The starting design was a helical minibinder of 83 residues, set against the UPF0102 protein CPS_4433 from Colwellia psychrerythraea.

Target sequence: MLWNNKTSAKNTSSTDKGQVTESYAQQYLSKQGLRFIERNFHSRQGEIDLIMLDGDTYVFVEVKYRKSKGFGGAIAAISASKQNKVKHCITFYLHQNGLNEYNTPCRVDVVALEGDITQPQVTWLKNAF

Starting binder sequence: DYFVRIFRYEKRQESNPEVRRLIQRLLEVAEEARRNGISFDTLYEELRRILQEAYAQTSDASIRRAIEKLRTRVNFIYLLHSQ

A model of the two together, with the target as the first chain:
Amino acid sequence: MLWNNKTSAKNTSSTDKGQVTESYAQQYLSKQGLRFIERNFHSRQGEIDLIMLDGDTYVFVEVKYRKSKGFGGAIAAISASKQNKVKHCITFYLHQNGLNEYNTPCRVDVVALEGDITQPQVTWLKNAF
Amino acid sequence: DYFVRIFRYEKRQESNPEVRRLIQRLLEVAEEARRNGISFDTLYEELRRILQEAYAQTSDASIRRAIEKLRTRVNFIYLLHSQ
Repeated sequence: MLWNNKTSAKNTSSTDKGQVTESYAQQYLSKQGLRFIERNFHSRQGEIDLIMLDGDTYVFVEVKYRKSKGFGGAIAAISASKQNKVKHCITFYLHQNGLNEYNTPCRVDVVALEGDITQPQVTWLKNAF
Repeated sequence: DYFVRIFRYEKRQESNPEVRRLIQRLLEVAEEARRNGISFDTLYEELRRILQEAYAQTSDASIRRAIEKLRTRVNFIYLLHSQ
């Protein structure tokens, strides 16, 4: 009746869910004509969930997921702290690849996924922050 | 200074004379703002306004795409360097 093994699997489930949501966003954007570059870029300054290319423009994507219970609230604000981490991480990415913000067209988008992860409602905000 | 740098780069890369003329206007506005101590926020809004007007005044699809690219560049530079 009681069991404790479910607790140890929770952490793996959370990791899988994050990868599922990022994969969903990647596939969604690819169907919109963007080309995939990289997922889960990490630096000391922060991390970037998804990097895509729209023509020659680098699109840095923040993926948000929530299992909404409410009506109308698909768009979640990205905190100023998170925005700063993303900005610093983007600059590091460009520099590491021999690029800079002056010679490289870039933008930051948000893909918000809401509801059942197998069939979420998608909101794609271009130039989100 | 940030906007001056991107417009100099974009002008060198652009072959369409109509788009080059727009970039030159943006560059002149940015250089004048620098000389006159115009705030970064005020300059950003003026650049956005110029680009919105240019977009509205053409129906040429390739020119509209170039203007959208310039808007994206301006927005990203503002994003990176604003407070």

The binder sat on the target through its first and fourth helices. Helix 1 met a target loop at Y102 and N103. Helix 4 ran past the same loop, across the target strand carrying C106, R107 and V108, and on to a target helix bearing K87 and I90. All structures and changes in binding described here were computed, and none was confirmed by measurement.

Each trial started from the template, the best design at that point, and was compared with it. Mutations always refer to the binder.

## Trial 1: L79S

The predicted change in binding for L79S was a large decrease. Near the end of helix 4, L79 had packed against target K87, V108 and F129, with a backbone hydrogen bond to K87. The variant could not be placed with confidence. Serine is small and polar, and probably left this greasy patch uncovered.

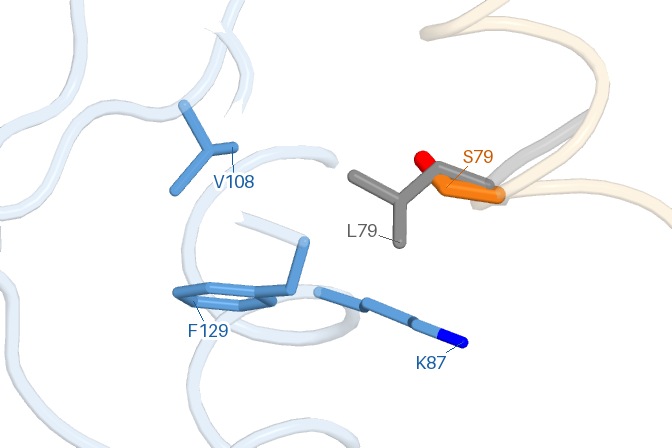
L79S overlaid on the template's pose, with the old side chain in gray, the new one in orange and target K87, V108 and F129 in blue. Throughout, dashed lines are the polar contacts of just the one model drawn; the text goes by what most predictions agree on, which may be fewer bonds.

## Trial 2: L79W

According to the prediction, the L79W variant bound far better than the template. Tryptophan kept the leucine's contacts, reached target V86 and I90 as well, and hydrogen-bonded to target Q83. The site apparently had room that leucine left unfilled, and the indole offered both a broad nonpolar face and a hydrogen-bond donor. This variant became the template.

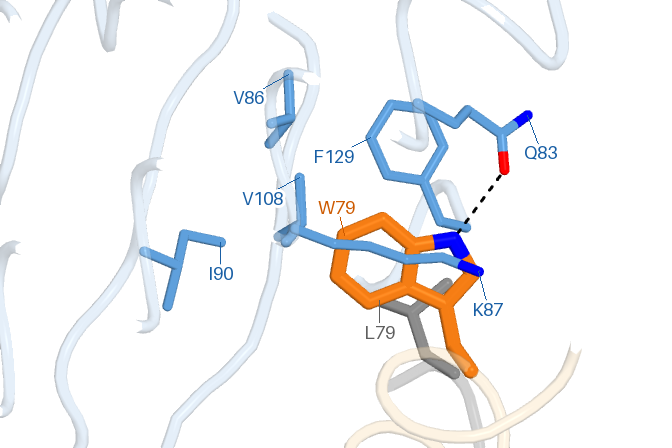
L79W among target Q83, V86, K87, I90, V108 and F129.

## Trial 3: Y2E and L80M

Here Y2E with L80M sharply lowered predicted binding. Y2 in helix 1 had rested on target Y102, and L80 in helix 4 against target K87 and E101. No reliable pose emerged. Glutamate gave up an aromatic ring and methionine replaced a branched side chain with a more flexible one, so either could have loosened the packing.

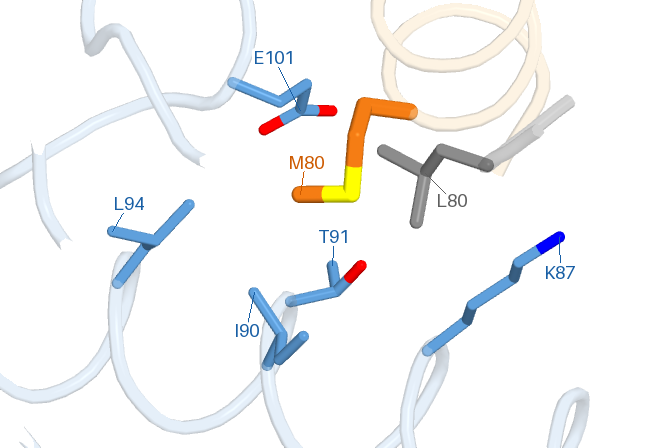
L80M near target K87, I90, T91, L94 and E101.

## Trial 4: Y2H

Following Y2H, modelled binding was greatly reduced. The binder shifted, and histidine found no lasting contact where tyrosine had packed on target Y102. Binder Y9 also lost its hydrogen bond to the target N103 backbone, while binder T72 and F76 came away from target R107 and I90, respectively. In this template, the smaller ring seemed unable to hold helix 1 in place.

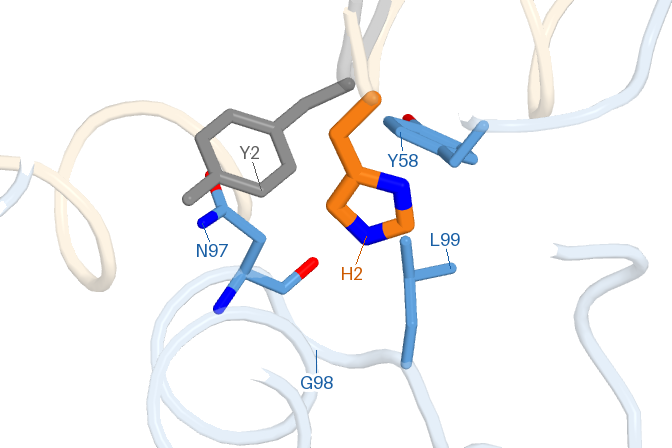
Y2H with the old binder overlaid on the new pose, near target Y58, N97, G98 and L99.

## Trial 5: S82N

Given S82N, the model expected much weaker binding, and it found no convincing placement. S82, in the tail after helix 4, had hydrogen-bonded to target K87 through its backbone. Asparagine could in principle do the same, so the contacts did not explain the loss.

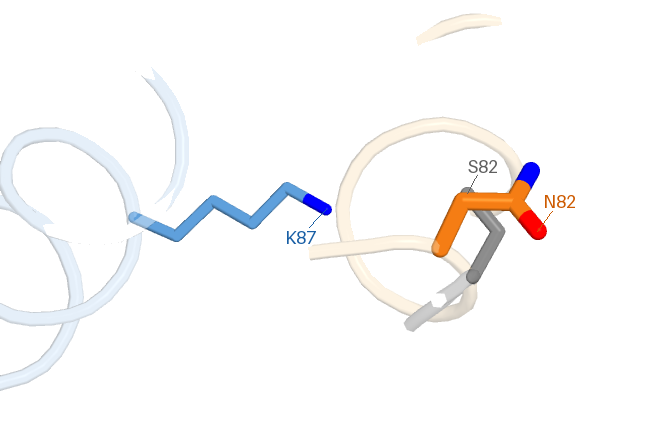
S82N overlaid on the template's pose, beside target K87.

## Trial 6: Y2M and F76R

For Y2M with F76R, the computed change was a steep drop in binding, with no dependable pose. F76 in helix 4 had lain on target I90, C106, R107 and V108. Arginine would bring a positive charge onto this largely nonpolar surface, close to R107. Methionine also removed the binder's ring beside target Y102, so the two effects could not be separated.

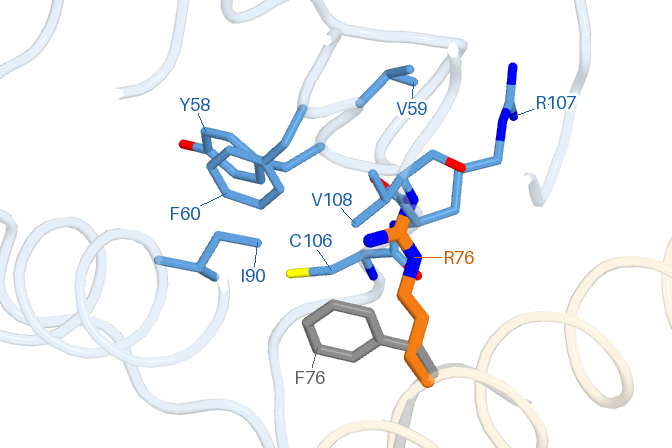
F76R overlaid on the template's pose, near target I90, C106, R107 and V108.

## Trial 7: Y9M and W79N

The variant carrying Y9M and W79N was predicted to bind far worse than the template, and its position was uncertain. Y9 in helix 1 had packed on target N103 and hydrogen-bonded to its backbone, a bond methionine could not reproduce. Asparagine at 79, like serine earlier, was probably too small and polar to cover target V86, I90, V108 and F129. Both changes may have contributed.

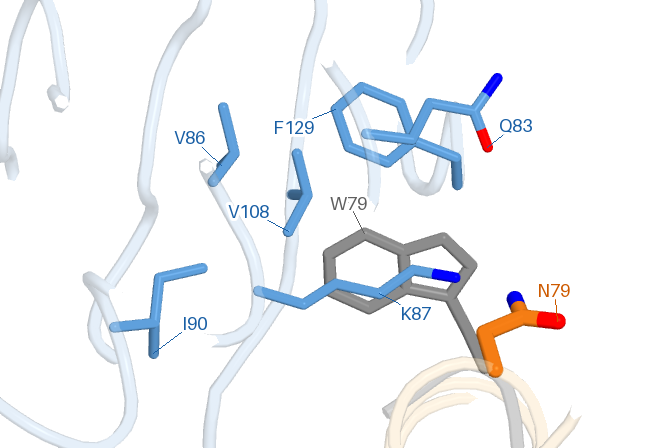
W79N among target Q83, V86, K87, I90, V108 and F129.

## Trial 8: I6L and F76L

Together, I6L and F76L lowered computed binding heavily and left the pose unresolved. I6 in helix 1 had packed on target Y102, and F76 on the surface around target C106 and V108. Both replacements stayed hydrophobic, which suggested that shape mattered too at one or both sites: leucine branches differently from isoleucine and lacks phenylalanine's flat face.

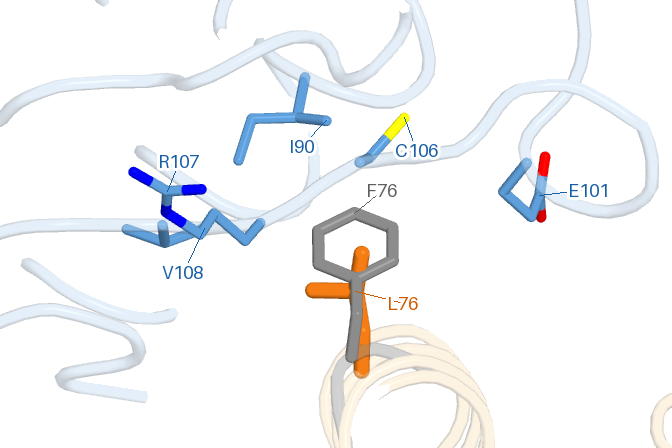
F76L near target I90, E101, C106, R107 and V108.

## Trial 9: R5T and F76K

After R5T and F76K, predicted binding was much reduced, and the binder had no well-defined seat. In this template, R5 in helix 1 had both packed on target Y102 and hydrogen-bonded to it, and threonine was likely too short to do so. Lysine at 76, like arginine, would put a charge where a ring had covered target I90 and V108. Neither mutation was tested alone.

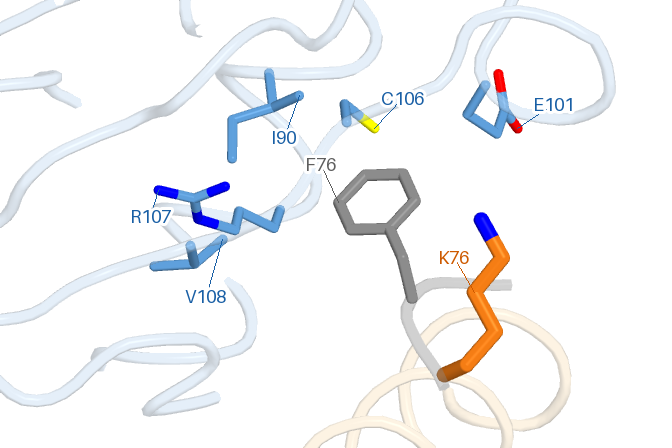
F76K near target I90, E101, C106, R107 and V108.

## Trial 10: Y9R

With Y9R, the model expected greatly diminished binding and offered no trustworthy pose. Arginine can donate hydrogen bonds, but its long, flexible chain apparently could not replace a rigid ring that lay against target N103 and presented a hydroxyl to its backbone.

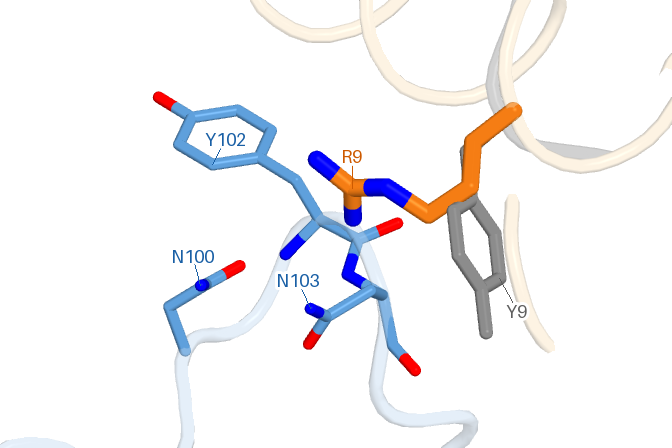
Y9R overlaid on the template's pose, near target N100, Y102 and N103.

## Trial 11: A66G and Q83N

For A66G with Q83N, the predicted change was an increase in binding. Position 66 in helix 4 made no stable contact with the target before or after. The binder's terminal Q83 had only grazed target K87, and asparagine made no steady contact at all. The contacts offered no explanation for the gain, but both mutations passed into the template.

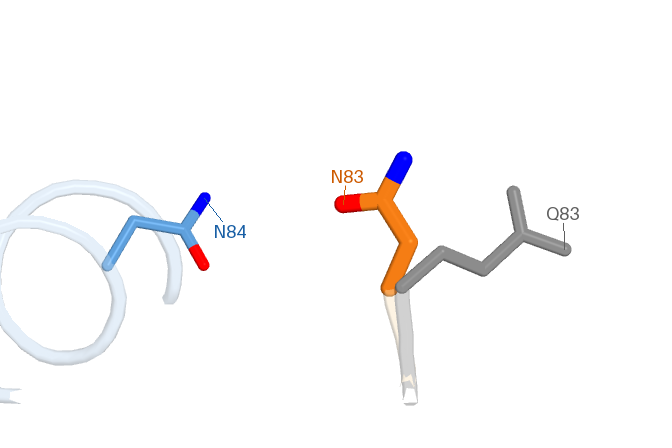
Binder Q83N near target N84.

## Trial 12: Y2H and K69H

According to the prediction, the variant with Y2H and K69H bound better than the template. H2 kept the packing on target Y102 and added a hydrogen bond to it. K69 in helix 4, initially paired with target D56 and touching P105, had by now no steady partner, whereas H69 packed on P105. Binder I77 also regained contact with target Y102.

Y2H alone had fared much worse in an earlier template, so its effect evidently depended on context. The ring at 69 may have steadied the pose, but A66G and Q83N were now present too, and K69H was never isolated. Both histidines were carried forward.

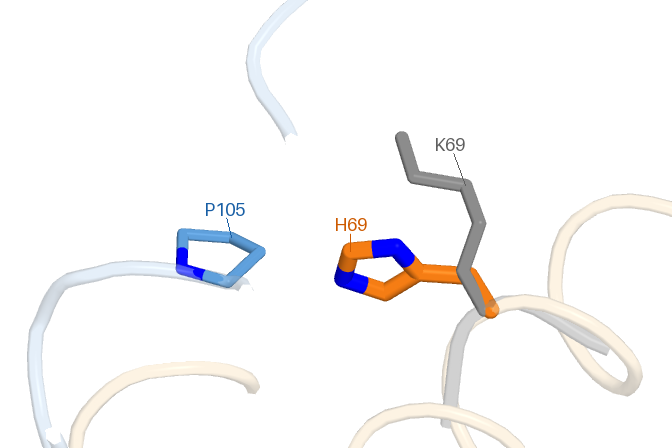
K69H beside target P105.

## Trial 13: H2L and L80Q

Here H2L with L80Q cut predicted binding severely, leaving no credible pose. Leucine could not make the hydrogen bond that H2 had formed with target Y102. Glutamine put a polar amide where L80 had packed against target K87 and E101. This pair alone could not show which mattered more.

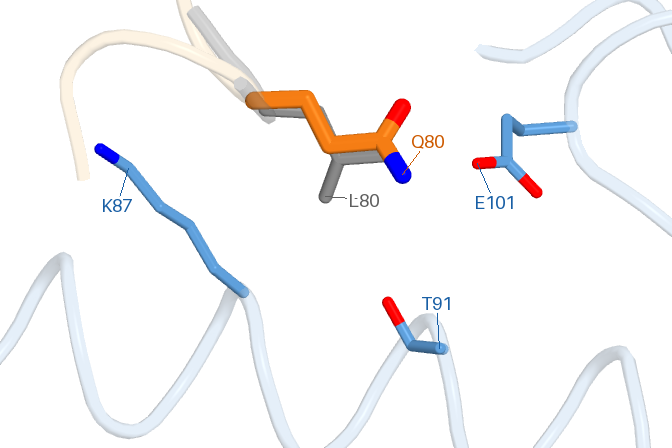
L80Q overlaid on the template's pose, near target K87, T91 and E101.

## Trial 14: R73W and N75V

Following R73W and N75V, computed binding fell a long way and the placement became unreliable. R73 in helix 4 had hydrogen-bonded to the backbone of target E101 and Y102 and packed on P105. Tryptophan would struggle to match arginine's reach and spread of donors. Neighboring N75 had merely brushed target N127 and F129, making R73W the likelier cause, though an unproven one.

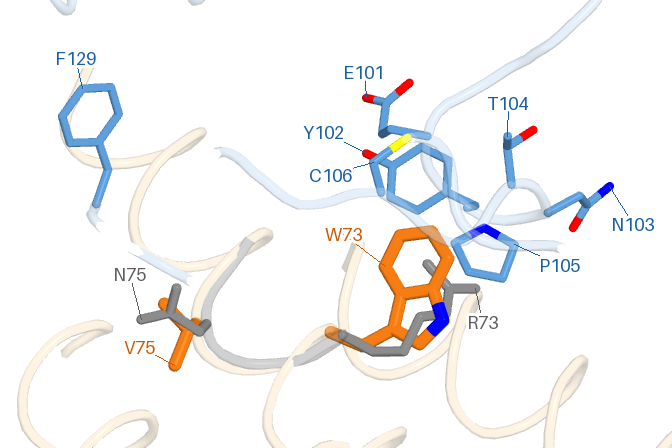
R73W and N75V overlaid on the template's pose, near target E101, Y102, P105 and F129.

## Trial 15: Y9R and R12K

Given Y9R and R12K, the model expected far poorer binding and settled on no firm pose. R12 in helix 1 had no persistent target contact, and lysine preserved its charge. Since Y9R alone had done similar damage earlier, losing the tyrosine against target N103 was probably enough.

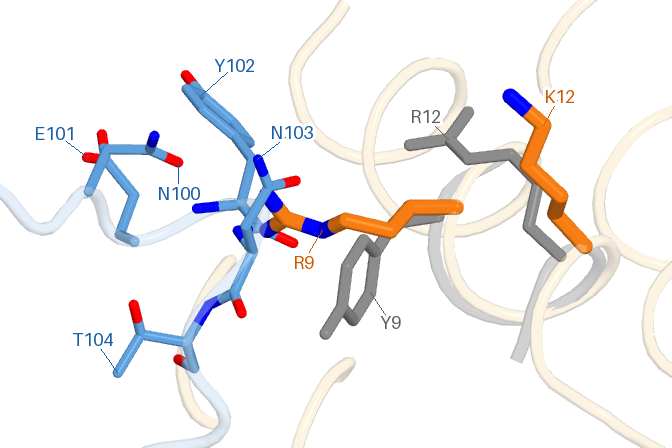
Y9R and R12K overlaid on the template's pose, near target Y102, N103 and T104.

## Trial 16: L80Q

The predicted change for L80Q alone was a large decrease in binding, again without a secure pose. The loss in trial 13 therefore did not require H2L. Although target K87 and E101 are charged, their side chains have nonpolar stems, and leucine probably fitted against these better than glutamine could.

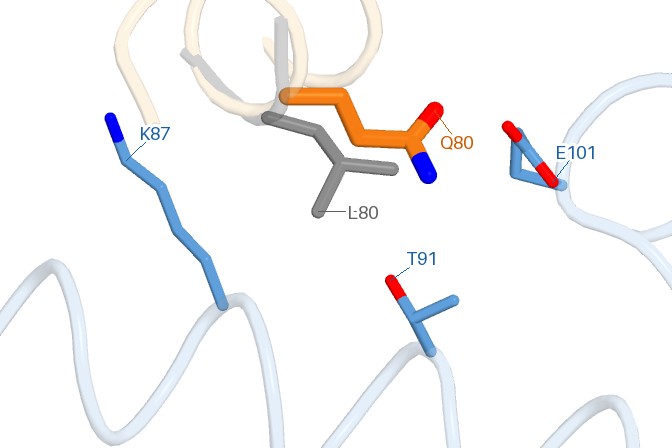
L80Q overlaid on the template's pose, beside target K87, T91 and E101.

## Trial 17: H2R and F76E

The variant with H2R and F76E was predicted to bind far worse than the template and could not be reliably docked. Arginine replaced the compact ring bonded to target Y102. Glutamate at 76 might have seemed a partner for target R107, but it would also bury a charge against I90, C106 and V108. Either change could have been responsible.

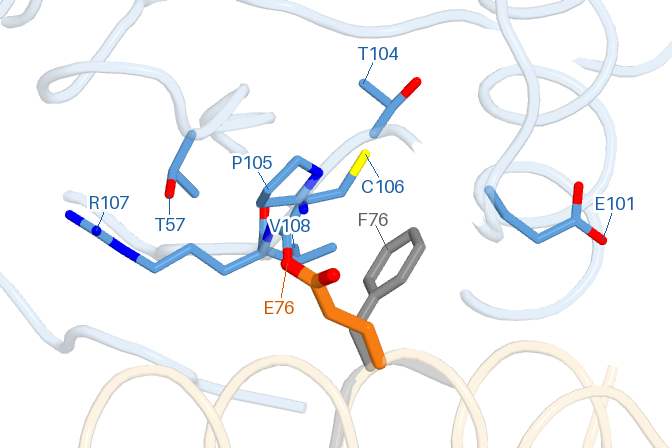
F76E overlaid on the template's pose, near target E101, C106, R107 and V108.

## Trial 18: N83L

Here N83L kept predicted binding about steady. Asparagine at the binder's C-terminus had no regular partner, and leucine only skimmed target K87, probably burying too little surface to matter. The template kept N83.

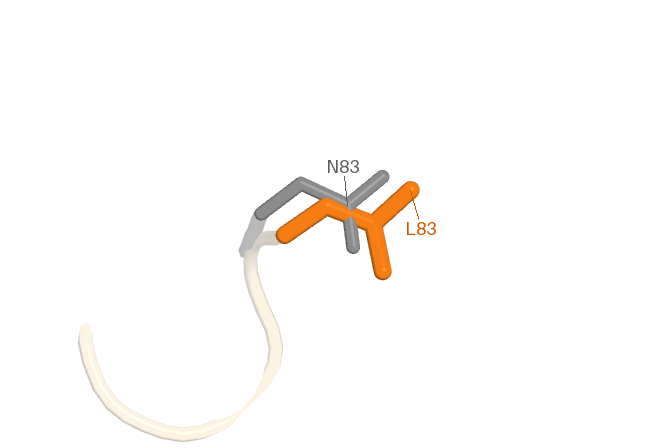
Binder N83L, with no target residue close enough to be drawn.

## Trial 19: F76K and I77R

Following F76K and I77R, modelled binding was sharply reduced, with no assured pose. F76 had covered target I90 and the C106 to V108 strand, while I77 beside it had packed on target E101 and Y102. Any attraction between arginine and E101 apparently failed to offset turning two packed hydrophobic side chains into charged ones.

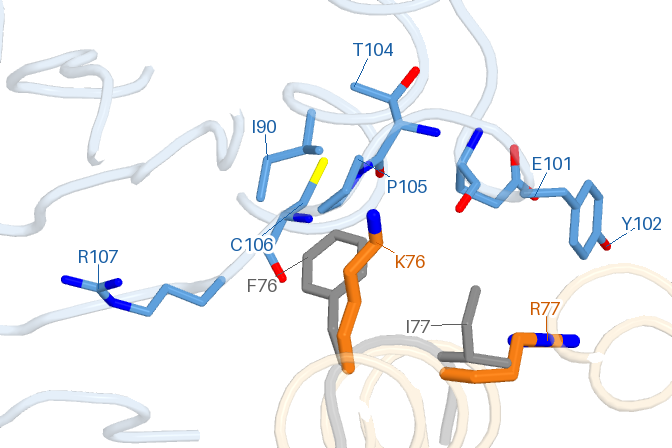
F76K and I77R overlaid on the template's pose, near target I90, E101, Y102, C106 and R107.

## The final design and its target

The best design came from trial 12 and carried Y2H, A66G, K69H, L79W and Q83N. It had a confidently modelled interface and was predicted to bind far better than the start.

Final binder sequence: DHFVRIFRYEKRQESNPEVRRLIQRLLEVAEEARRNGISFDTLYEELRRILQEAYAQTSDASIRRGIEHLRTRVNFIYWLHSN

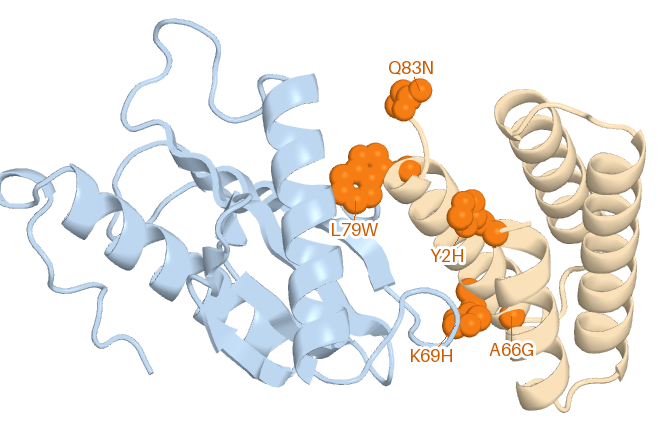
The final complex, with the target in pale blue, the binder in pale orange and side chains that differ from the start as orange spheres.

The predictions favored a hydrophobic core on helix 4. Binder position 79 did best with tryptophan, spanning target V86, K87, I90, V108 and F129 and hydrogen-bonding to target Q83. Leucine suited binder position 80, against target K87 and E101. Binder F76 and I77 completed this face, and every variant replacing them was predicted to bind far worse, though each carried a second mutation.

At the target's E101 to P105 loop, the predictions favored rings and well-placed hydrogen bonds. Binder Y9 held the N103 backbone, and binder R73 the backbone of E101 and Y102. Binder R5 and I6 packed on Y102, and binder H81 bonded to E101. Histidine at binder position 2 was favored only in the later template, alongside H69 on target P105. In the binder's tail, serine was preferred to asparagine at 82, while 83 accepted asparagine or leucine about equally.

The changes to avoid, on these predictions, were small polar residues at 79, glutamine at 80, arginine at 9, and probably any charge at 76 or loss of the arginine at 73.